Researcher: A tryptophan sits amid the strands of this site on our target, a small secreted protein from Dikarya fungi. We start with a nanobody, numbered sequentially.

Target: MRFSVTSAIAIIAGLTASGSAFVIDTFSGTNCDVVVQTGVNIWDNTCATWPEGFRSFKITVWGGSHQYAYFFAPDNCGSLPGAIGQGYVDSTTNNFRLGDCYHFNGASANAIASYAG

Nanobody: QVQLVESGGRLVQTGGSLRLSCAASGDINDRYFIGWFRQAPGKEREFVAAINLSGGIKYYADSVAGRFTISRDNAKNTVALQMNSLKPEDTAIYYCAAWLSSKSPSEVAYWGQGTQVTVSS

Backbone model:
Amino acid sequence: MRFSVTSAIAIIAGLTASGSAFVIDTFSGTNCDVVVQTGVNIWDNTCATWPEGFRSFKITVWGGSHQYAYFFAPDNCGSLPGAIGQGYVDSTTNNFRLGDCYHFNGASANAIASYAG
Amino acid sequence: QVQLVESGGRLVQTGGSLRLSCAASGDINDRYFIGWFRQAPGKEREFVAAINLSGGIKYYADSVAGRFTISRDNAKNTVALQMNSLKPEDTAIYYCAAWLSSKSPSEVAYWGQGTQVTVSS
């Protein structure tokens, strides 16, 4: 196939860079009451870490189809089974409603990893 | 206008450590990410790590998470990449990059010249 062999899009970009996966607001209380940081883009295939962590969050912009997020207590994205929370952050399987406040039952998260499933 | 100058690249042994530095000058402010990309021979340039200058949130590619640490040095406008537990697969030219925090790492605005890191087996 001529297109499949010569897909110039991958070559023209010249960069393997992560794009925006979804947008999150993070809070230090459990009821989204004290802002840590808002409007945070969580990038695909990355580990994002917070200096002081967060105890609650809101999803403000969904990710693409089948985007999945993992939340971690330590400030690293170690083992995926060790996540303290997880779910789809896309509009079709939407484990989360936009703008709703979610928390980890008193635990603090310090890292997020996200992947397209 | 922003200028980025990398330093610190050299030859190290597998399992070793290395610290890269990026000095930023010009119209850089807290609306920017400063980060690192790398390009190995025969591969496309790939994201490594970034730090949000306003909030201190740090991003790491999966391949380096837990081994590399990005930090903003107390020295003026300097961002460092501490690389521990280095593997031969980390061999690449490492580029400092800057882009607006409203943009993704696919929309880098400024690039440094690159610094070579070589990890011997």

Modeller: That is target Trp43. All structures here are computed, and their effects on binding are estimates untested by experiment. Each candidate mutates the running best nanobody, initially this one.

Researcher: Nanobody Pro105, in CDR3, rests on target Ser18 and Trp43, while Ser106 grazes Ala17 and Ser18. Is p.Pro105Ala with p.Ser106Gly stronger or weaker?

Modeller: Much weaker, in prediction. No reliable pose emerges, perhaps because both mutations loosen the loop.

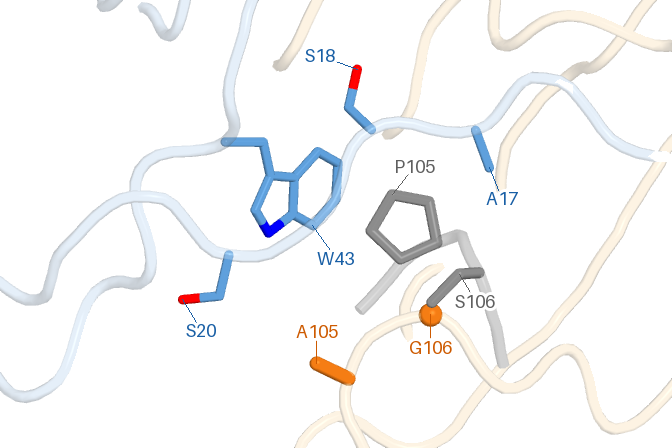
The p.Pro105Ala and p.Ser106Gly sites near Ser18 and Trp43, with old side chains gray, new ones orange and target residues blue. Each close-up shows one of several predicted models, with close polar atoms joined by dashes; some don't hold up in repeat predictions, and the text doesn't count them.

Researcher: Ser101 brushes target Asn41, and Ser104 lies against Gly19. Is p.Ser101Asp with p.Ser104Gly an upgrade?

Modeller: No, a predicted downgrade. The placement is uncertain, so contacts cannot say why.

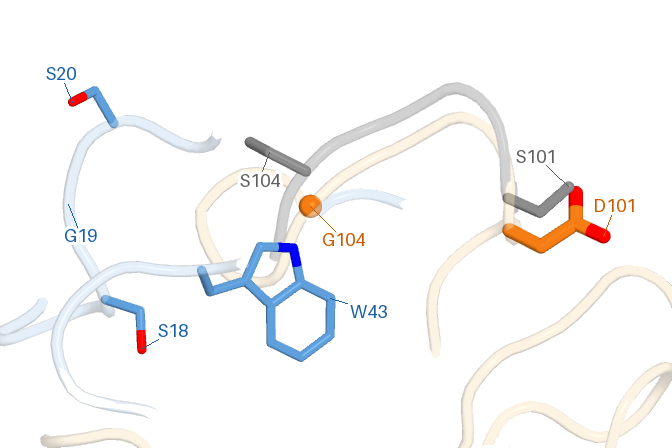
The p.Ser101Asp and p.Ser104Gly sites, with target Gly19 and Trp43.

Researcher: CDR2's Tyr59 hydrogen-bonds to target Asn41's backbone and touches Trp43 and Ala48; Ser102 grazes Asn41. Your verdict on p.Tyr59His with p.Ser102Asp?

Modeller: A predicted help, and both carry forward. His59 fits against target Ile42, Trp43, Thr46 and Ala48, hydrogen-bonding to Thr46. Nanobody Asp102 and Ser101 gain backbone bonds to Asn41. The smaller ring may fit better, but either mutation could be responsible.

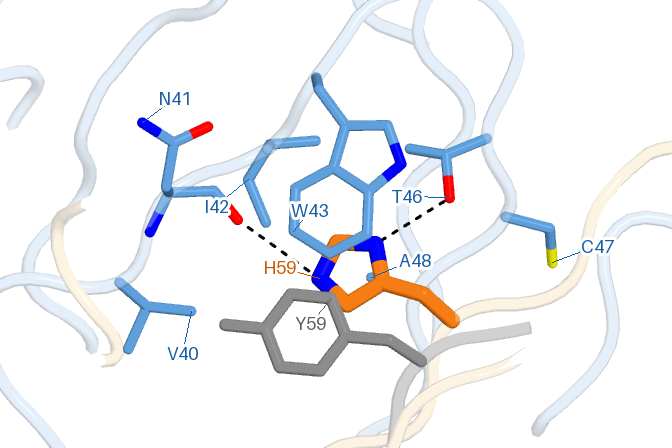
The p.Tyr59His site among target Ile42, Trp43, Thr46 and Ala48.

Researcher: Ala50 skims target Trp43, and Asp102 has that Asn41 bond. Where does p.Ala50Phe with p.Asp102Leu land?

Modeller: Far below the running best, with no dependable pose predicted. Phenylalanine may crowd the tryptophan, or leucine may suit its polar surroundings poorly.

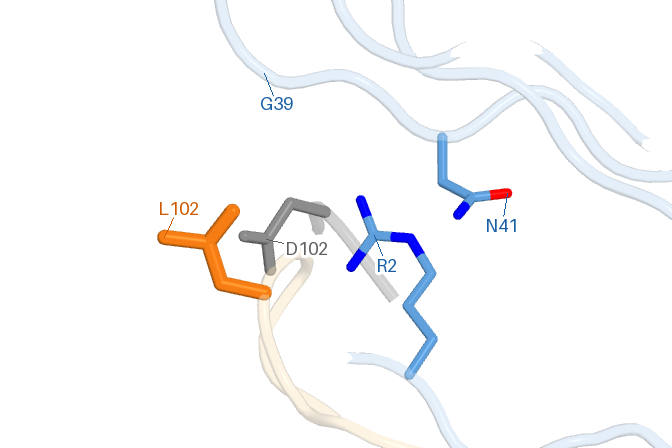
The p.Asp102Leu site near target Gly39 and Asn41.

Researcher: Gly56 lightly touches target Thr49 and Pro51. Would p.Gly56Arg disrupt binding?

Modeller: Yes, predicted binding suffers. Arginine makes only glancing contacts, the pose shifts, and nanobody Ser54 and Gly55 lose their bonds to target Gln37. This turn may need glycine's flexibility.

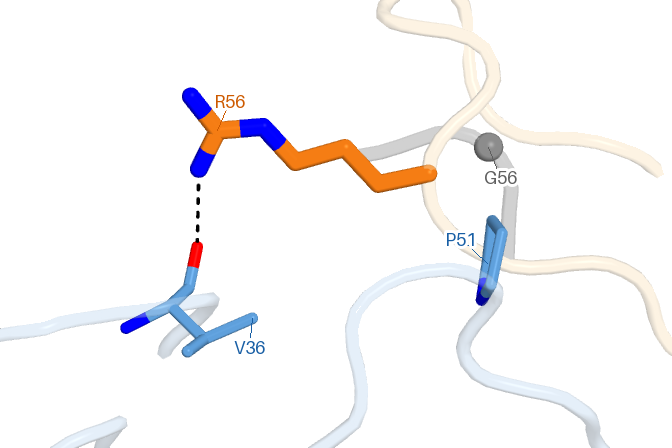
The p.Gly56Arg site beside target Val36 and Pro51.

Researcher: Glu107, in CDR3, has no steady target contact. Is p.Glu107Leu stronger or weaker?

Modeller: Weaker, as modelled. Leucine finds no steady partner either, and His59 loses its bond to target Thr46, so the effect may be indirect.

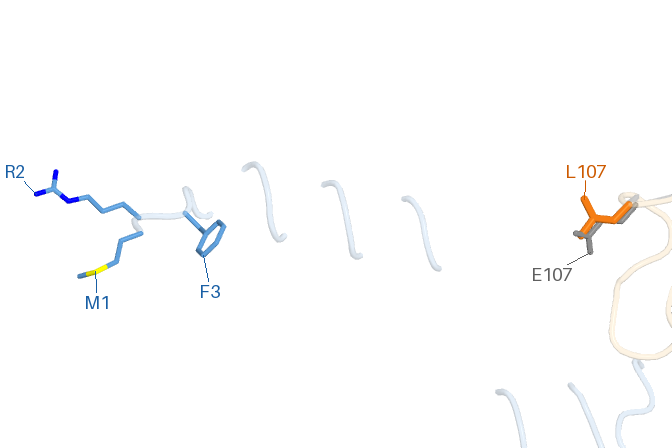
The p.Glu107Leu site, with target Arg2 and Phe3.

Researcher: Lys58 and Ser101 bond backbone to backbone with target Thr49 and Asn41, respectively. Is p.Lys58Met with p.Ser101Pro an upgrade?

Modeller: No, a steep predicted downgrade, without a trustworthy pose. Proline lacks a backbone hydrogen to donate and restricts the loop, making it a suspect, though methionine is not cleared.

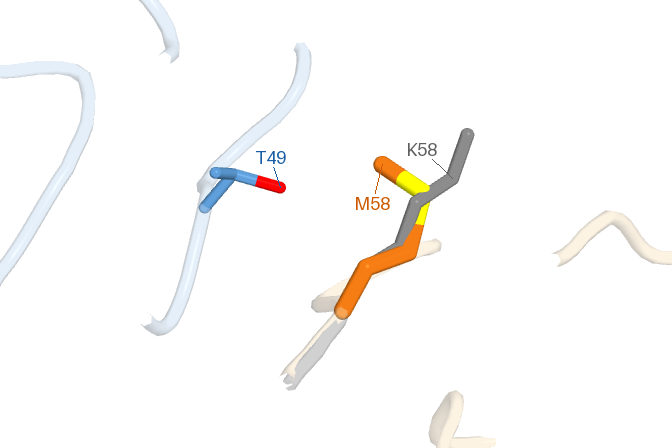
The p.Lys58Met site beside target Thr49.

Researcher: Gly55's backbone bonds to target Gln37, and Asp102's to Asn41. Help or hindrance: p.Gly55Tyr with p.Asp102Thr?

Modeller: A predicted hindrance. Tyrosine lies against target Val36, Trp50 and Pro51 and bonds to Glu52's backbone, while threonine keeps the Asn41 bond. But His59 and Ser101 lose hydrogen bonds, so the added surface may cost fit elsewhere.

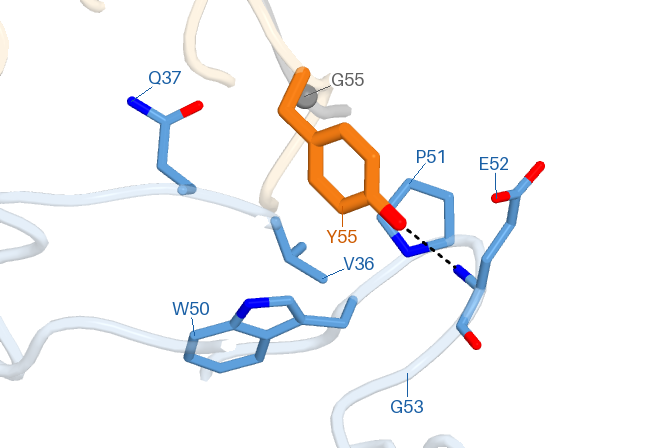
The p.Gly55Tyr site near target Val36, Trp50, Pro51 and Glu52.

Researcher: Ser106 skims target Thr16 through Ser18, and Glu107 has no regular partner. Where does p.Ser106Gly with p.Glu107Ala land?

Modeller: Far below in the predictions, with no settled pose. Such sparse contacts don't explain it; loop shape might.

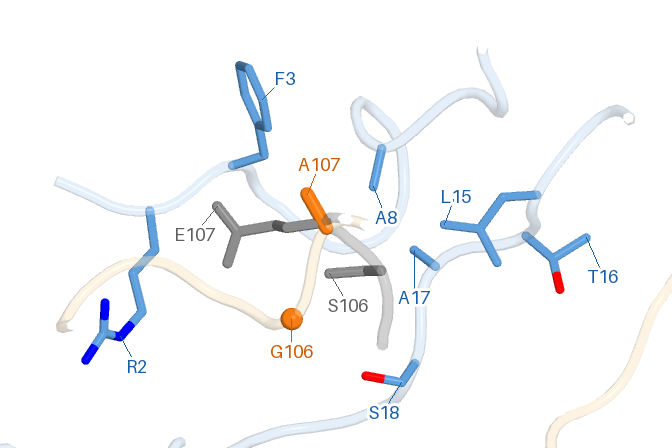
The p.Ser106Gly and p.Glu107Ala sites, with target Thr16, Ala17 and Ser18.

Researcher: CDR2's Ser54 hydrogen-bonds to target Gln37. Would p.Ser54Ala disrupt binding?

Modeller: No, predicted binding looks undisturbed. Alanine only grazes Gln37, so that bond seems dispensable. With no gain, serine stays.

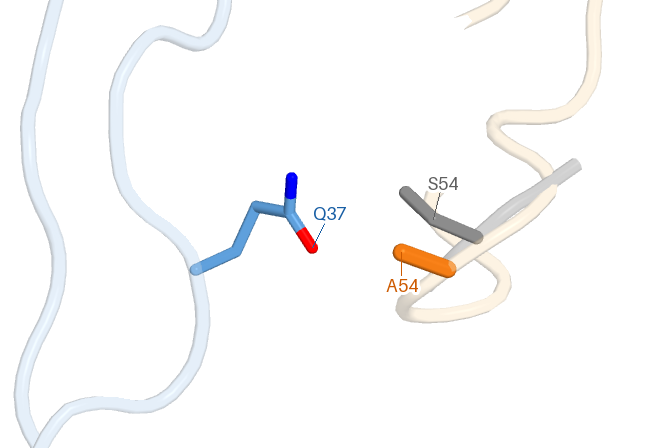
The p.Ser54Ala site beside target Gln37.

Researcher: Asn52 also bonds to target Gln37, and Gly56 brushes Thr49 and Pro51. Is p.Asn52Phe with p.Gly56Ala stronger or weaker?

Modeller: Predicted much weaker, with no credible pose. Phenylalanine's ring cannot replace that bond, and alanine may strain the turn.

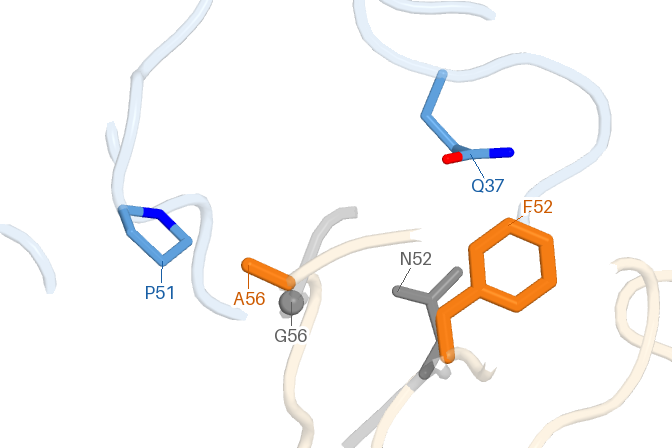
The p.Asn52Phe and p.Gly56Ala sites, with target Gln37 and Pro51.

Researcher: Ser54 still bonds to target Gln37, and Pro105 rests on Trp43. Is p.Ser54Ala with p.Pro105Val an upgrade?

Modeller: No, a large predicted downgrade, and the pose is unresolved. Alanine alone is neutral, which points to valine. Proline's ring probably both shapes the loop and covers the tryptophan.

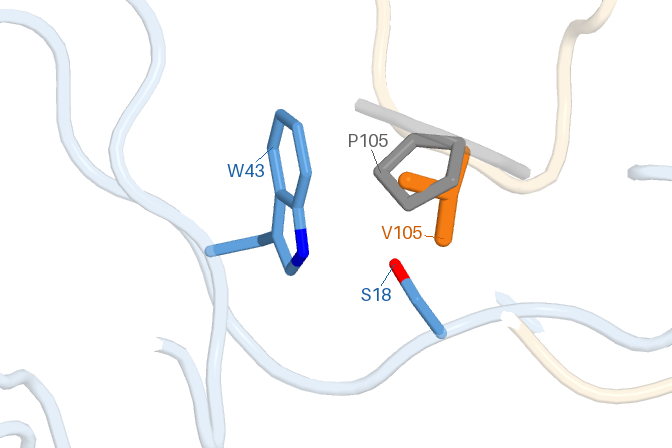
The p.Pro105Val site near target Ser18 and Trp43.

Researcher: CDR2's Ile57 nestles against target Gln37, Val40 and Trp50, with Pro105 on Trp43. Your verdict on p.Ile57Met with p.Pro105Tyr?

Modeller: A major predicted hindrance, leaving no reliable pose. Losing proline could suffice, so methionine's share is unknown.

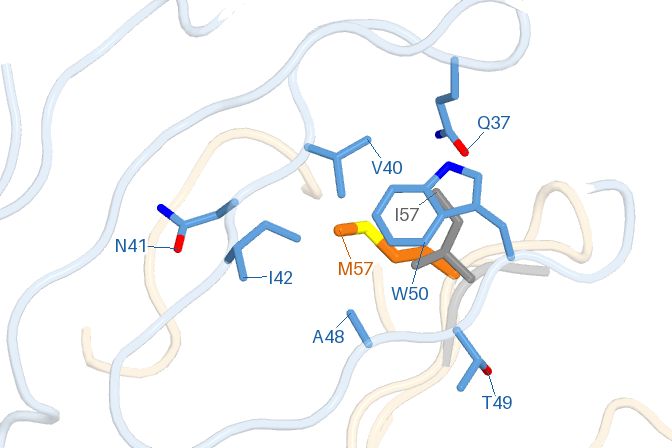
The p.Ile57Met site among target Gln37, Val40 and Trp50.

Researcher: Where does p.Ile57Trp alone land, replacing the isoleucine in that same patch?

Modeller: Far below, with no convincing pose predicted. The largely hydrophobic niche probably fits a compact branched side chain but not a double ring.

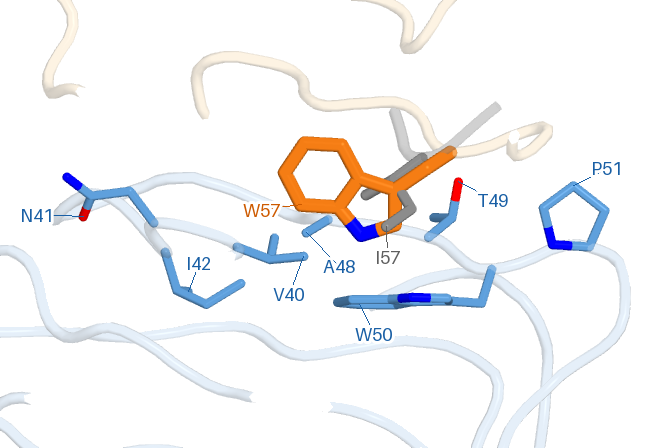
The p.Ile57Trp site near target Val40 and Trp50.

Researcher: Ser104 grazes target Ser18, Ala21, Asn41 and Trp43; Glu107 holds nothing steadily. Would p.Ser104Thr with p.Glu107Asp disrupt binding?

Modeller: Yes, modelled binding weakens. Threonine leans on Trp43 and aspartate stays unengaged, while nanobody Gly55, His59 and Ser101 lose hydrogen bonds. Every replacement of Glu107 so far accompanies a decline, hinting at a structural role.

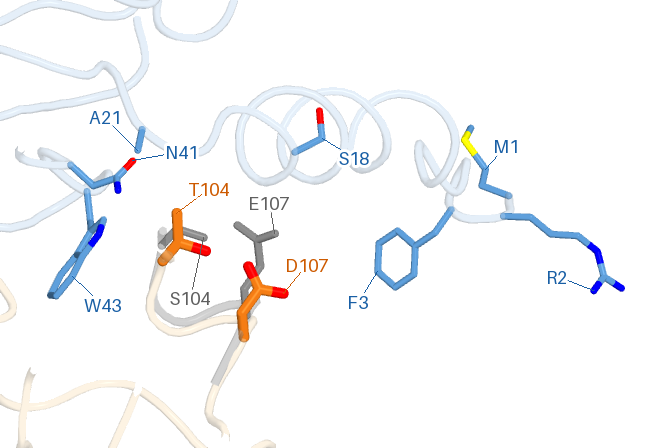
The p.Ser104Thr and p.Glu107Asp sites, with target Asn41 and Trp43.

Researcher: CDR3's Trp99 presses on target Trp43, and Lys103 brushes Asn41 and Trp43. Is p.Trp99Phe with p.Lys103Arg stronger or weaker?

Modeller: Much weaker, in prediction, with no firm pose. Both changes are conservative, but a smaller ring or broader charged tip could upset the loop around Trp43.

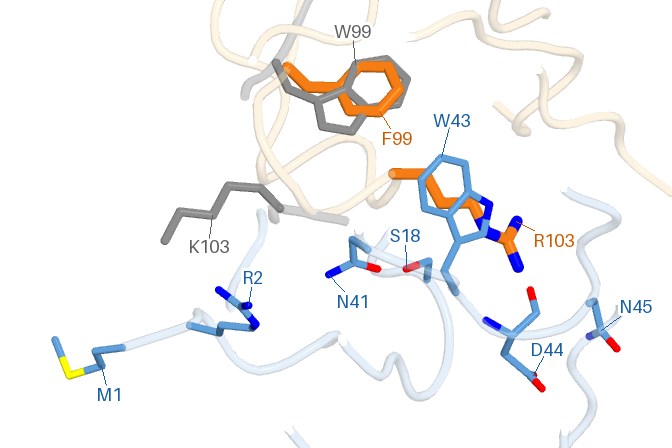
The p.Trp99Phe and p.Lys103Arg sites, with target Asn41 and Trp43.

Researcher: Lys103 has those light contacts, and Ser106 skims target Thr16 through Ser18. Is p.Lys103Ser with p.Ser106Ala an upgrade?

Modeller: No, a severe predicted downgrade. The placement is unreliable, and the old contacts offer little explanation.

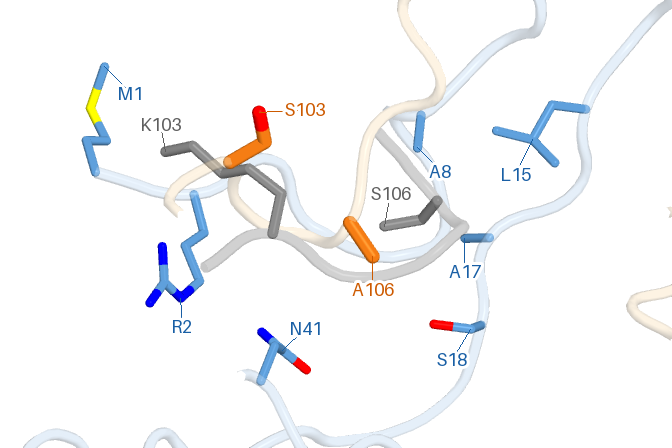
The p.Lys103Ser and p.Ser106Ala sites, with target Ser18 and Asn41.

Researcher: Asn52 bonds to target Gln37, and Ser104 lightly touches Trp43 and its surroundings. Help or hindrance: p.Asn52Asp with p.Ser104Thr?

Modeller: A large predicted help, and both carry forward. The pose shifts, with aspartate keeping the Gln37 bond and threonine just grazing Trp43. Nanobody Asp62 gains a backbone bond to target Asn45, while Gly55, His59 and Ser101 lose bonds. The same trade appears in the weaker threonine candidate, so it cannot explain the gain. Aspartate may accept Gln37's hydrogen bond better, but neither mutation is isolated.

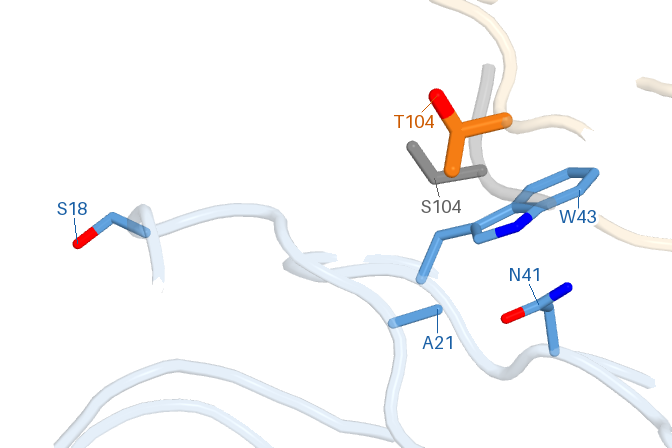
The p.Ser104Thr site near target Asn41 and Trp43.

Researcher: Phe33, in CDR1, sits against target Trp43. Where does p.Phe33Met land?

Modeller: Above the running best in prediction, so it stays. Methionine keeps that contact and Gly55 regains its bond to target Gln37, although nanobody Phe47, Ala50 and Trp99 no longer press on Trp43. A flexible chain may mould to the tryptophan better than a rigid ring.

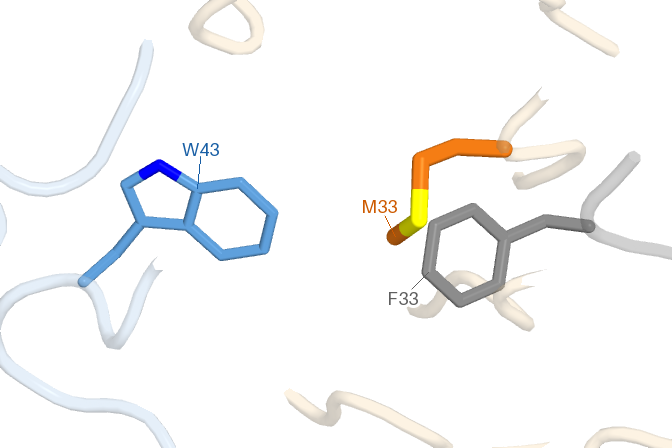
The p.Phe33Met site beside target Trp43.

Researcher: Which design is best overall?

Modeller: That one, combining p.Phe33Met, p.Asn52Asp, p.Tyr59His, p.Ser102Asp and p.Ser104Thr. Its interface is confidently modelled, and it is predicted to bind far better than the start.

Final nanobody: QVQLVESGGRLVQTGGSLRLSCAASGDINDRYMIGWFRQAPGKEREFVAAIDLSGGIKHYADSVAGRFTISRDNAKNTVALQMNSLKPEDTAIYYCAAWLSDKTPSEVAYWGQGTQVTVSS

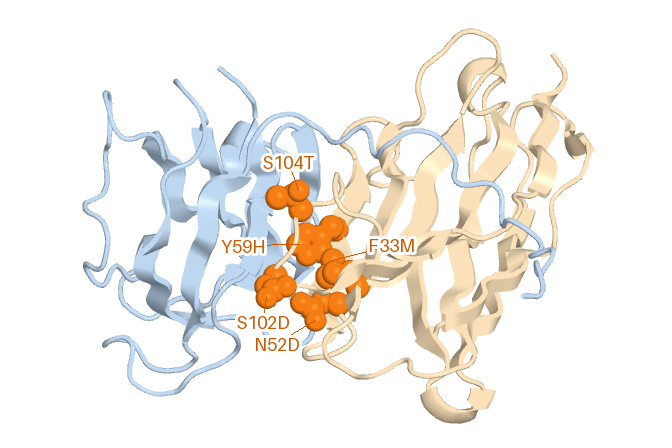
The final complex, with target pale blue, nanobody pale orange and mutated side chains as orange spheres.

Researcher: What does this target want from a binder?

Modeller: The predictions favor surrounding target Trp43 with flexible Met33, compact His59 and rigid Pro105, and placing branched Ile57 against target Val40 and Trp50. They favor a small polar acceptor, Asp52, facing target Gln37. Nanobody Lys58, Tyr60 and Asp62 pair backbone to backbone with target Thr49, Cys47 and Asn45, while Ser101 holds Asn41.

They disfavor a bulky ring at nanobody position 57 and replacing Gly56, Pro105 or Glu107. Paired mutations also suggest caution at Gly55, Trp99, Lys103 and Ser106. Even positions with little target contact can matter, probably by keeping the loops in shape.